User: The target is actin-related protein 2/3 complex subunit 3 from Peronosporaceae.

Target sequence: MPAYHSSLNELQTQEACGCAILPIKTRARGPAPPAPEDQEDVVDEILTLFRANVLFTNFEIKGGADRVLIYGTLFVHLCLKKLERCTTKADATRILQQTAVDAFAIPGDSGFPLGGLVRAPSSANEAEMIRGFFKQLREAIAFRLVDQVFPNGEKSKWWMFFAKRKFMNKELTR

Starting binder sequence: MTKEEKYELLKKKLKEIEASWPEIEKYAEKKAKEEGISVEEAFKRKRRKILRDLLEKIVEINKMP

In silico complex, binder last:
Amino acid sequence: MPAYHSSLNELQTQEACGCAILPIKTRARGPAPPAPEDQEDVVDEILTLFRANVLFTNFEIKGGADRVLIYGTLFVHLCLKKLERCTTKADATRILQQTAVDAFAIPGDSGFPLGGLVRAPSSANEAEMIRGFFKQLREAIAFRLVDQVFPNGEKSKWWMFFAKRKFMNKELTR
Amino acid sequence: MTKEEKYELLKKKLKEIEASWPEIEKYAEKKAKEEGISVEEAFKRKRRKILRDLLEKIVEINKMP
Repeated sequence: MPAYHSSLNELQTQEACGCAILPIKTRARGPAPPAPEDQEDVVDEILTLFRANVLFTNFEIKGGADRVLIYGTLFVHLCLKKLERCTTKADATRILQQTAVDAFAIPGDSGFPLGGLVRAPSSANEAEMIRGFFKQLREAIAFRLVDQVFPNGEKSKWWMFFAKRKFMNKELTR
Repeated sequence: MTKEEKYELLKKKLKEIEASWPEIEKYAEKKAKEEGISVEEAFKRKRRKILRDLLEKIVEINKMP
């Protein structure tokens, strides 16, 4: 049963750990190329596809953008779990900003849940690149997810419905 | 359908379910009262149906030629 794959699998990009270093609409410094503000980027795609893909226990990877989509989906799920007891948009903003910058595992680390799907870095430079890219990705997801979970300043029970689902039976702890 | 058309149809379907969420909650409250069960149990029954219908639609859209 096929999940929804990234439309960005065909894009020519740098790669790190088999992940496409995709453009992100962000002002944060890092390896992600700039993205046009008037177009969807991988973060928009992650947020759209999360609610479809979180229902699947298996995901066939078709490219480096799919690896980013998988990681981003796990991160959205972590964010929703962090928001379970949160009642205000202001607190949610603070909580998710902290979640995004918390120390996190990269491929190759013992706490990284995607060891069979996202390969370990082959050099310190590759490790630095994937860490920097995931940092930009996490920050952009966290920033934009707040508005989706609190679209009128009130918490979306529709979004929180998915907090109980484990994508691919995996989760990030941080 | 193209991948882009499937993506747009998926987005439309997700928005429709999100917009109907307050009525799903009202229905669960009504069912709880009618059947003498907790609101949580009534919602849990409705939740499983929502997940099944969503999954069937997601698969249907993704399989469209």

Expert: All structures and outcomes here are computed predictions, with nothing measured in a lab.

User: Does putting glutamine in place of the binder's Tyr7 and aspartate in place of Glu25 disrupt association?

Expert: Yes, predicted association is disrupted, so the starting design stays. In the first helix, Tyr7 packs against and hydrogen-bonds to the target's Glu40 and Thr48. Gln7 gives up both, bonding to the target's Glu45 instead. Asp25 keeps the salt bridge to the target's Lys157 but loses its packing.

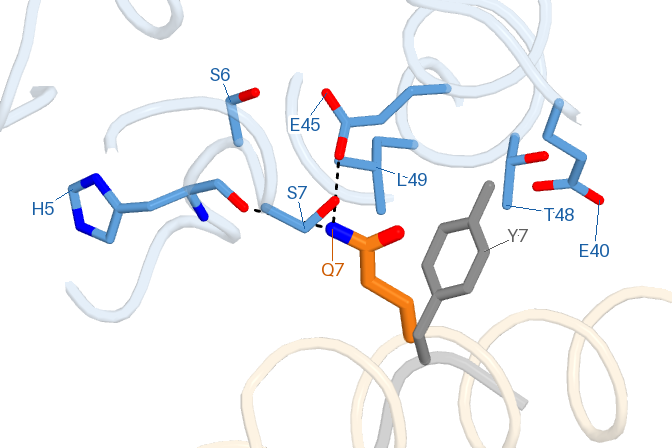
Glutamine in place of Tyr7 near the target's Glu40, Glu45 and Thr48, with the old side chain gray, the new orange and target residues blue. Dashes in these pictures mark polar contacts in a single prediction; some don't hold up in repeat predictions, and the text doesn't count them.

User: Say whether leucine in place of Arg47, with phenylalanine in place of Leu51, raises binding.

Expert: It doesn't; predicted binding is about flat, and neither is kept. Both second-helix positions originally touch the target's Phe161. In a shifted pose, Leu47 adds the target's Leu55 and Phe162, while Phe51 moves to its Ala52 and Trp158. Losing the binder's Glu25 salt bridge may offset that packing.

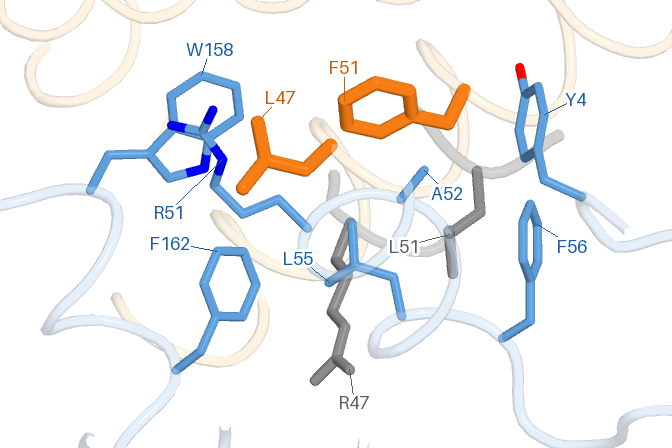
Leucine in place of Arg47 and phenylalanine in place of Leu51 near the target's Leu55, Trp158 and Phe162, with the old binder laid onto the new pose.

User: Explain briefly how valine in place of Ile58 and glutamine in place of Asn62 change binding.

Expert: They boost predicted binding, making this mutant the best design so far. Late in the second helix, Val58 keeps isoleucine's contacts with the target's Tyr4, Ala52 and Phe56. Gln62 preserves the hydrogen bonds to the backbone of the target's Pro2 and Ala3 and adds packing on Pro2, perhaps through its longer reach.

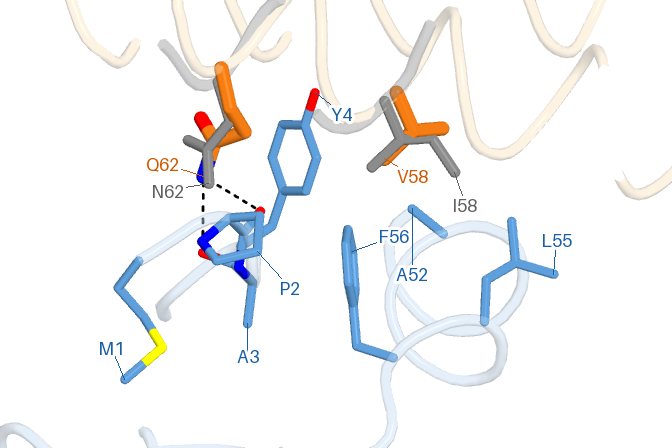
Valine in place of Ile58 and glutamine in place of Asn62 beside the target's Pro2, Ala3, Tyr4 and Phe56.

User: Weaker or stronger: the binder with phenylalanine in place of Tyr7 and tyrosine in place of Leu10?

Expert: Much weaker in the prediction, so both are dropped. Lacking a hydroxyl, Phe7 loses the hydrogen bonds to the target's Glu40 and Thr48. One turn along, bulkier Tyr10 bonds to the target's backbone but loses leucine's contact with its Tyr4. The salt bridge from the binder's Lys11 to Glu40 also disappears.

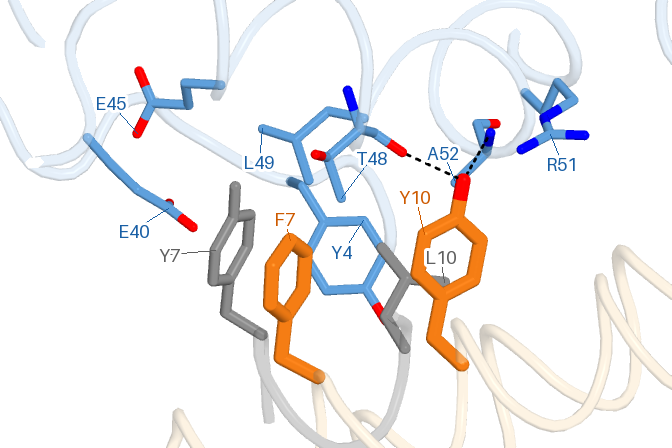
Phenylalanine in place of Tyr7 and tyrosine in place of Leu10 near the target's Tyr4, Glu40, Thr48 and Ala52.

User: Evaluate glutamate in place of Lys46 with isoleucine in place of Val59: better binder, worse binder, or equivalent?

Expert: Better binder, as modelled, and now the best design so far. Position 46, in the second helix, makes no lasting target contact either way. Val59 touches only the target's Phe56, whereas Ile59 also reaches its Met1 and Pro2. That extra nonpolar packing is a plausible cause, though neither substitution is tested alone.

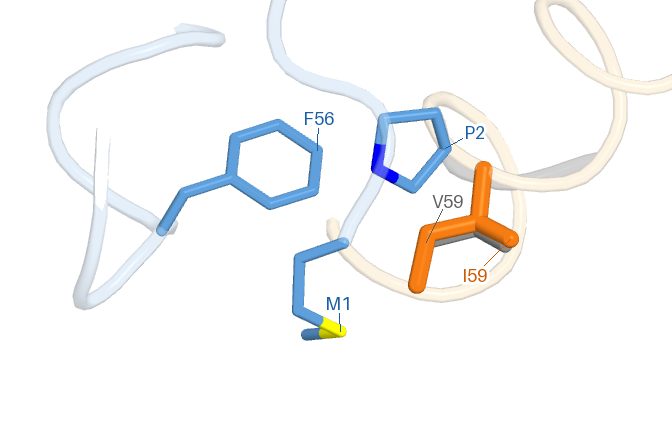
Isoleucine in place of Val59 beside the target's Met1, Pro2 and Phe56.

User: Does tyrosine in place of Phe43, with glutamate in place of Arg47, disrupt association?

Expert: Yes, computed association is disrupted, and neither is kept. Second-helix position 43 has no stable contact before or after. Glu47 stays against the target's Phe161 and gains a salt bridge to its Lys164. Farther along, however, the binder's Val58 and Ile59 lose contacts, which may outweigh the new charge pair.

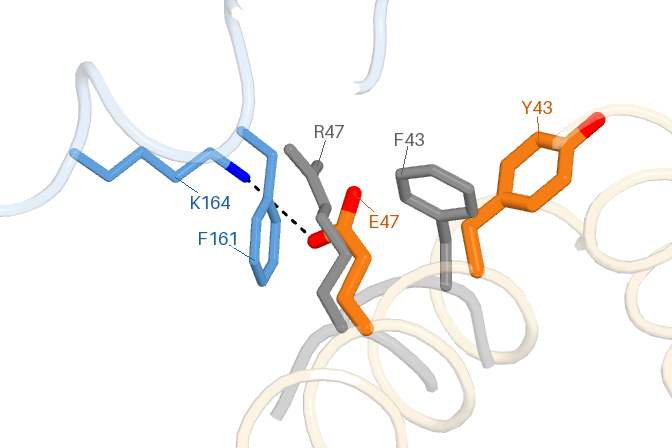
Tyrosine in place of Phe43 and glutamate in place of Arg47, shown with the target's Phe161 and Lys164.

User: Say whether alanine in place of Leu10, with glycine in place of Glu18, raises binding.

Expert: It doesn't; it lowers predicted binding sharply, and the mutant is discarded with no reliable pose. In the first helix, Leu10 rests on the target's Tyr4 and Ala52, and Glu18 on its Trp158. Shrinking both probably removes that packing, and glycine can also destabilize a helix.

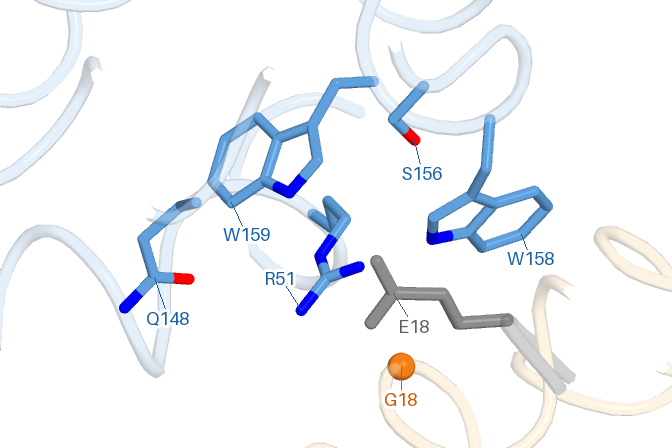
Glycine in place of Glu18 near the target's Ser156 and Trp158.

User: How do valine in place of Leu10 and valine in place of Ile59 change binding?

Expert: They erode predicted binding severely, so both are rejected. Val10 keeps the target's Tyr4 but loses its Ala52, while Val59 keeps its Met1 but loses Pro2 and Phe56. The binder's Tyr7 also loses a hydrogen bond. Valine is still hydrophobic but seems too short here.

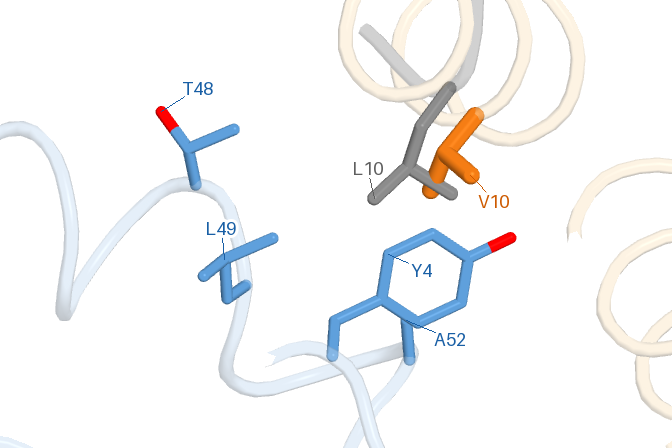
Valine in place of Leu10 near the target's Tyr4 and Ala52.

User: Weaker or stronger: glutamine in place of Leu14 with phenylalanine in place of Ile59?

Expert: Far weaker, by prediction, and neither carries forward. First-helix Leu14 lies against the target's Arg51 and Trp158, where a polar amide may fit poorly. A rigid ring at 59 could crowd the target's Met1, Pro2 and Phe56. With no dependable pose, both explanations are tentative.

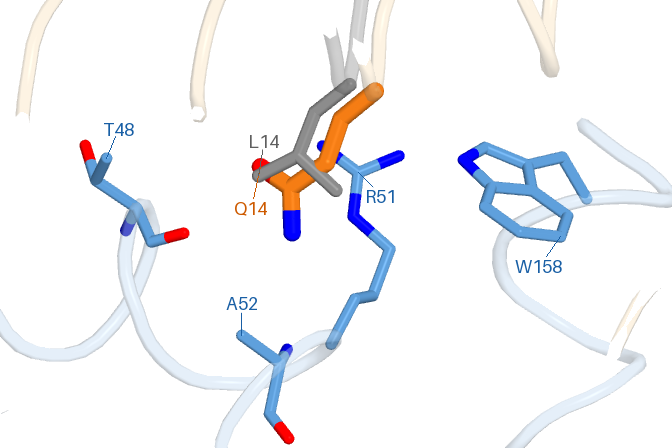
Glutamine in place of Leu14 near the target's Arg51 and Trp158.

User: Evaluate lysine in place of Leu51 with isoleucine in place of Val58: better, worse, or equivalent?

Expert: A much worse binder is predicted, so both are dropped. Lys51 trades leucine's packing on the target's Phe161 for a positive charge near its Arg165, which probably repels it. Ile58, the starting residue, keeps valine's packing partners but loses a backbone hydrogen bond with the target's Tyr4.

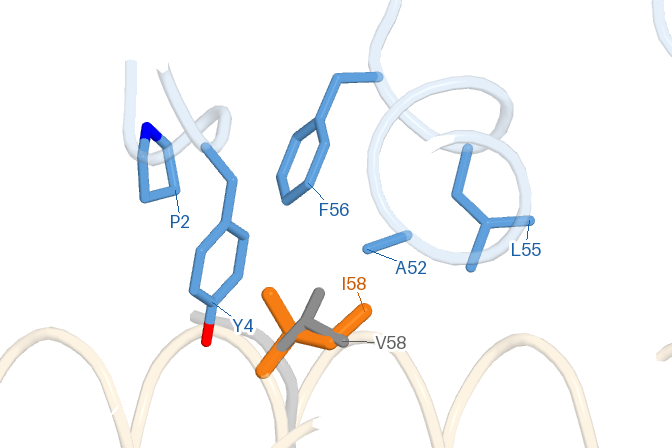
Isoleucine in place of Val58 near the target's Tyr4, Ala52 and Phe56.

User: Does phenylalanine in place of Leu54, with lysine in place of the binder's Leu55, disrupt association?

Expert: No, predicted association is promoted, giving a new best design so far. In the second helix, Leu54 touches the target's Leu55 and Phe162. Phe54 gives up Phe162 but spans the target's Arg51, Ala52, Leu55 and Trp158, plausibly filling the space better. Lys55 loses the target's Met1 yet still packs on its Leu55 and Phe56, as lysine's long hydrocarbon stem allows. The first helix also gains backbone hydrogen bonds with the target's Tyr4 and Trp158.

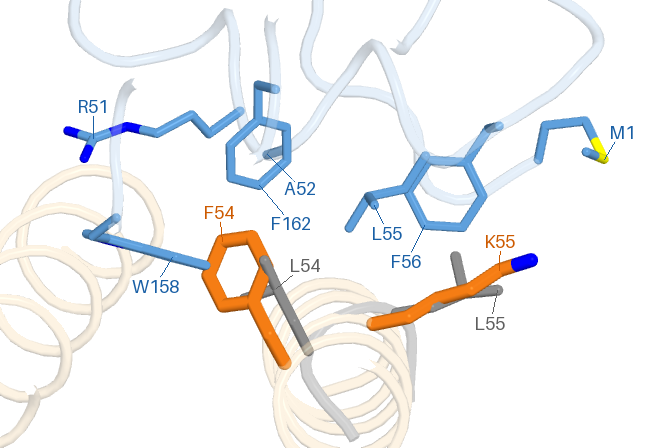
Phenylalanine in place of Leu54 and lysine in place of the binder's Leu55 near the target's Arg51, Leu55, Phe56 and Trp158.

User: Say whether leucine in place of Ile50, with aspartate in place of Val58, raises binding.

Expert: It doesn't; expected binding falls steeply, no trustworthy pose emerges, and neither is kept. Second-helix Ile50 only grazes the target's Trp158, whereas Val58 nestles among its Tyr4, Ala52 and Phe56. Putting a charge into that largely nonpolar patch is the likelier problem.

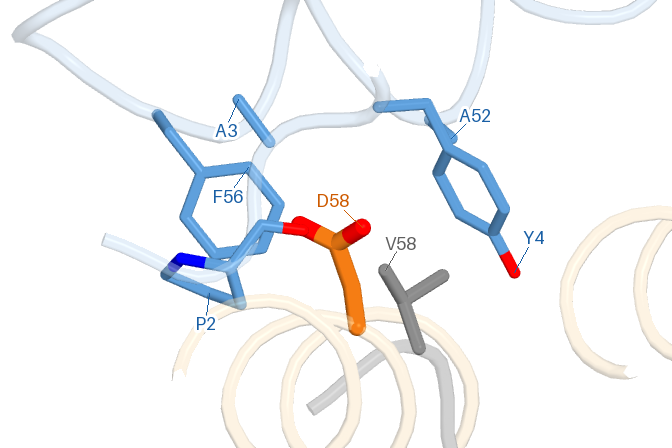
Aspartate in place of Val58 near the target's Tyr4, Ala52 and Phe56, with the mutant laid onto the earlier pose.

User: Explain how tyrosine in place of Trp21 and aspartate in place of Glu25 change binding.

Expert: They erode modelled binding heavily and are set aside. Late in the first helix, Trp21 covers the target's Lys157 and Trp158, but the smaller Tyr21 merely brushes its Phe161. Asp25 retains both packing and the salt bridge with Lys157, so suspicion falls mainly on losing the larger ring.

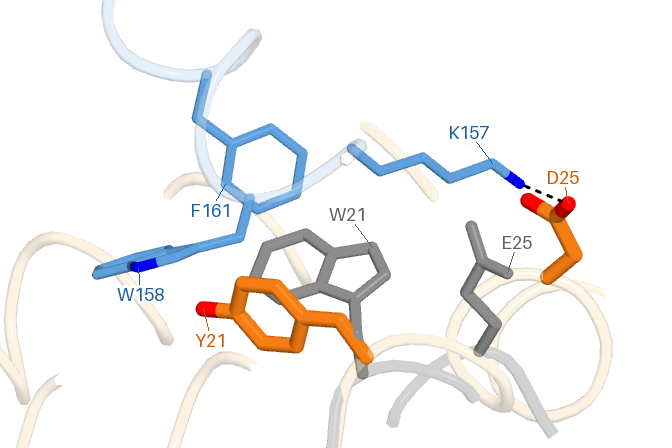
Tyrosine in place of Trp21 and aspartate in place of Glu25 beside the target's Lys157, Trp158 and Phe161.

User: Weaker or stronger: phenylalanine in place of Lys11 with valine in place of Leu14?

Expert: Much weaker, as computed, so the mutant is dropped; its pose is uncertain. Lys11 forms a salt bridge with the target's Glu40, which phenylalanine cannot do. Leu14 spans the target's Thr48, Arg51 and Trp158, and valine may lack the reach.

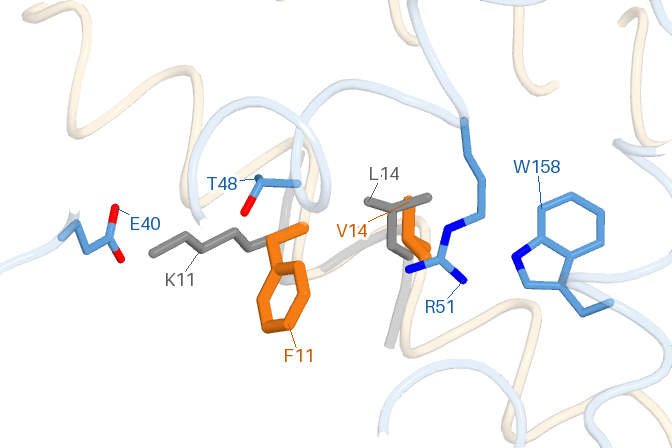
Phenylalanine in place of Lys11 and valine in place of Leu14 near the target's Glu40, Thr48, Arg51 and Trp158.

User: Evaluate threonine in place of Tyr7 with tyrosine in place of Glu18: better, worse, or equivalent?

Expert: Far worse in the prediction, and neither is kept. Thr7 has a hydroxyl but seems too short to bond with the target's Glu40 and Thr48, and it hardly meets the surface. Tyr18 touches the target's Pro151, giving up glutamate's hydrogen bond to its Ser156 and packing on its Trp158.

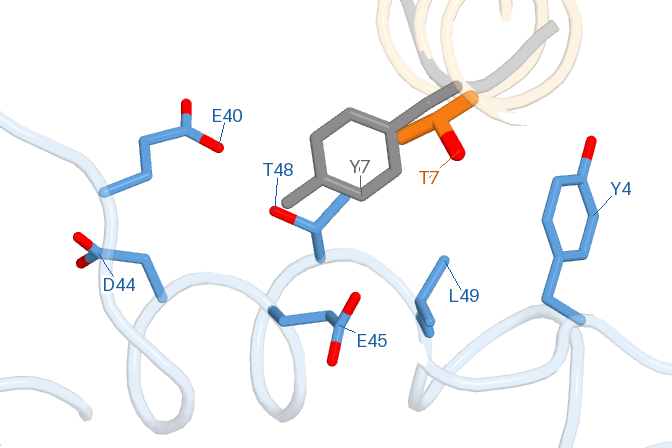
Threonine in place of Tyr7 near the target's Glu40, Thr48 and Leu49.

User: Does leucine in place of Glu18, with leucine in place of Gln62, disrupt association?

Expert: Yes, predicted association is badly disrupted, with no credible pose, so both are rejected. Glu18 hydrogen-bonds to the target's Ser156, and Gln62 to the backbone of its Pro2 and Ala3. Leucine side chains can make none of these bonds, which may explain the loss.

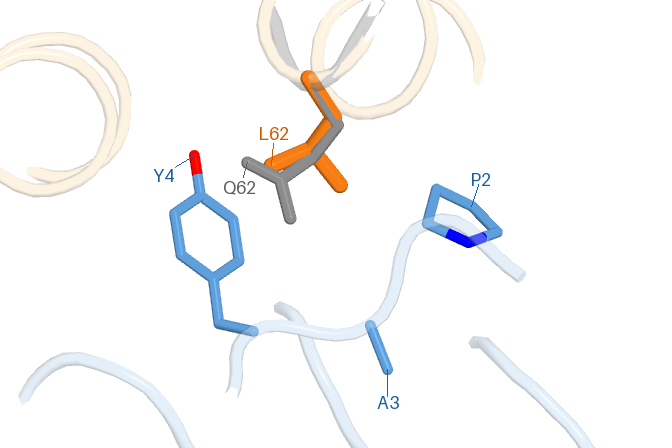
Leucine in place of Gln62 near the target's Pro2, Ala3 and Tyr4, with the mutant laid onto the earlier pose.

User: Which design is best overall?

Expert: The one carrying Glu46, Phe54, Lys55, Val58, Ile59 and Gln62. It is predicted to bind far better than the start, with a confidently modelled interface.

Final sequence: MTKEEKYELLKKKLKEIEASWPEIEKYAEKKAKEEGISVEEAFKRERRKILRDFKEKVIEIQKMP

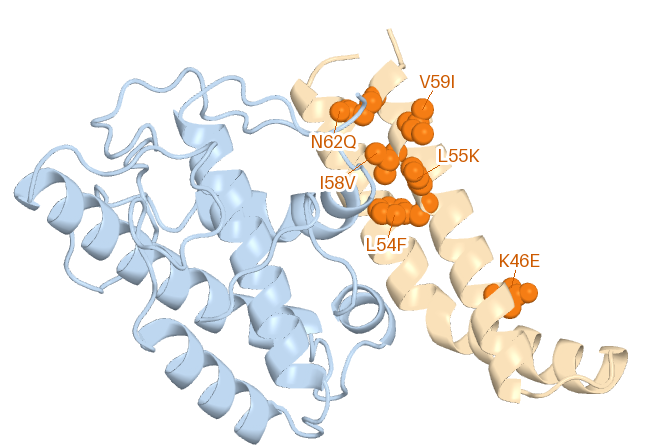
The whole final complex, with the target pale blue, the binder pale orange and side chains that differ from the start as orange spheres.

User: What does this target want from a binder?

Expert: The predictions favor a hydrophobic core with polar anchors, though paired substitutions leave individual contributions uncertain.

On the binder's first helix, they favor Tyr7 and Lys11 bonding to the target's Glu40, and leucines at 10 and 14 against its Ala52 and Trp158. Glu18, Trp21 and Glu25 engage the target's Ser156 to Trp158 stretch.

On the second, they favor a nonpolar residue at 51, phenylalanine at 54 reaching the target's Trp158, and Val58 and Ile59 against its Phe56, with Gln62 bonding to its N-terminal backbone. Lysine is tolerated at 55.

They disfavor shortening the binder's Leu10, Leu14 or Trp21, placing charge at 51 or 58, and removing the hydrogen-bonding reach of positions 7, 18 and 62.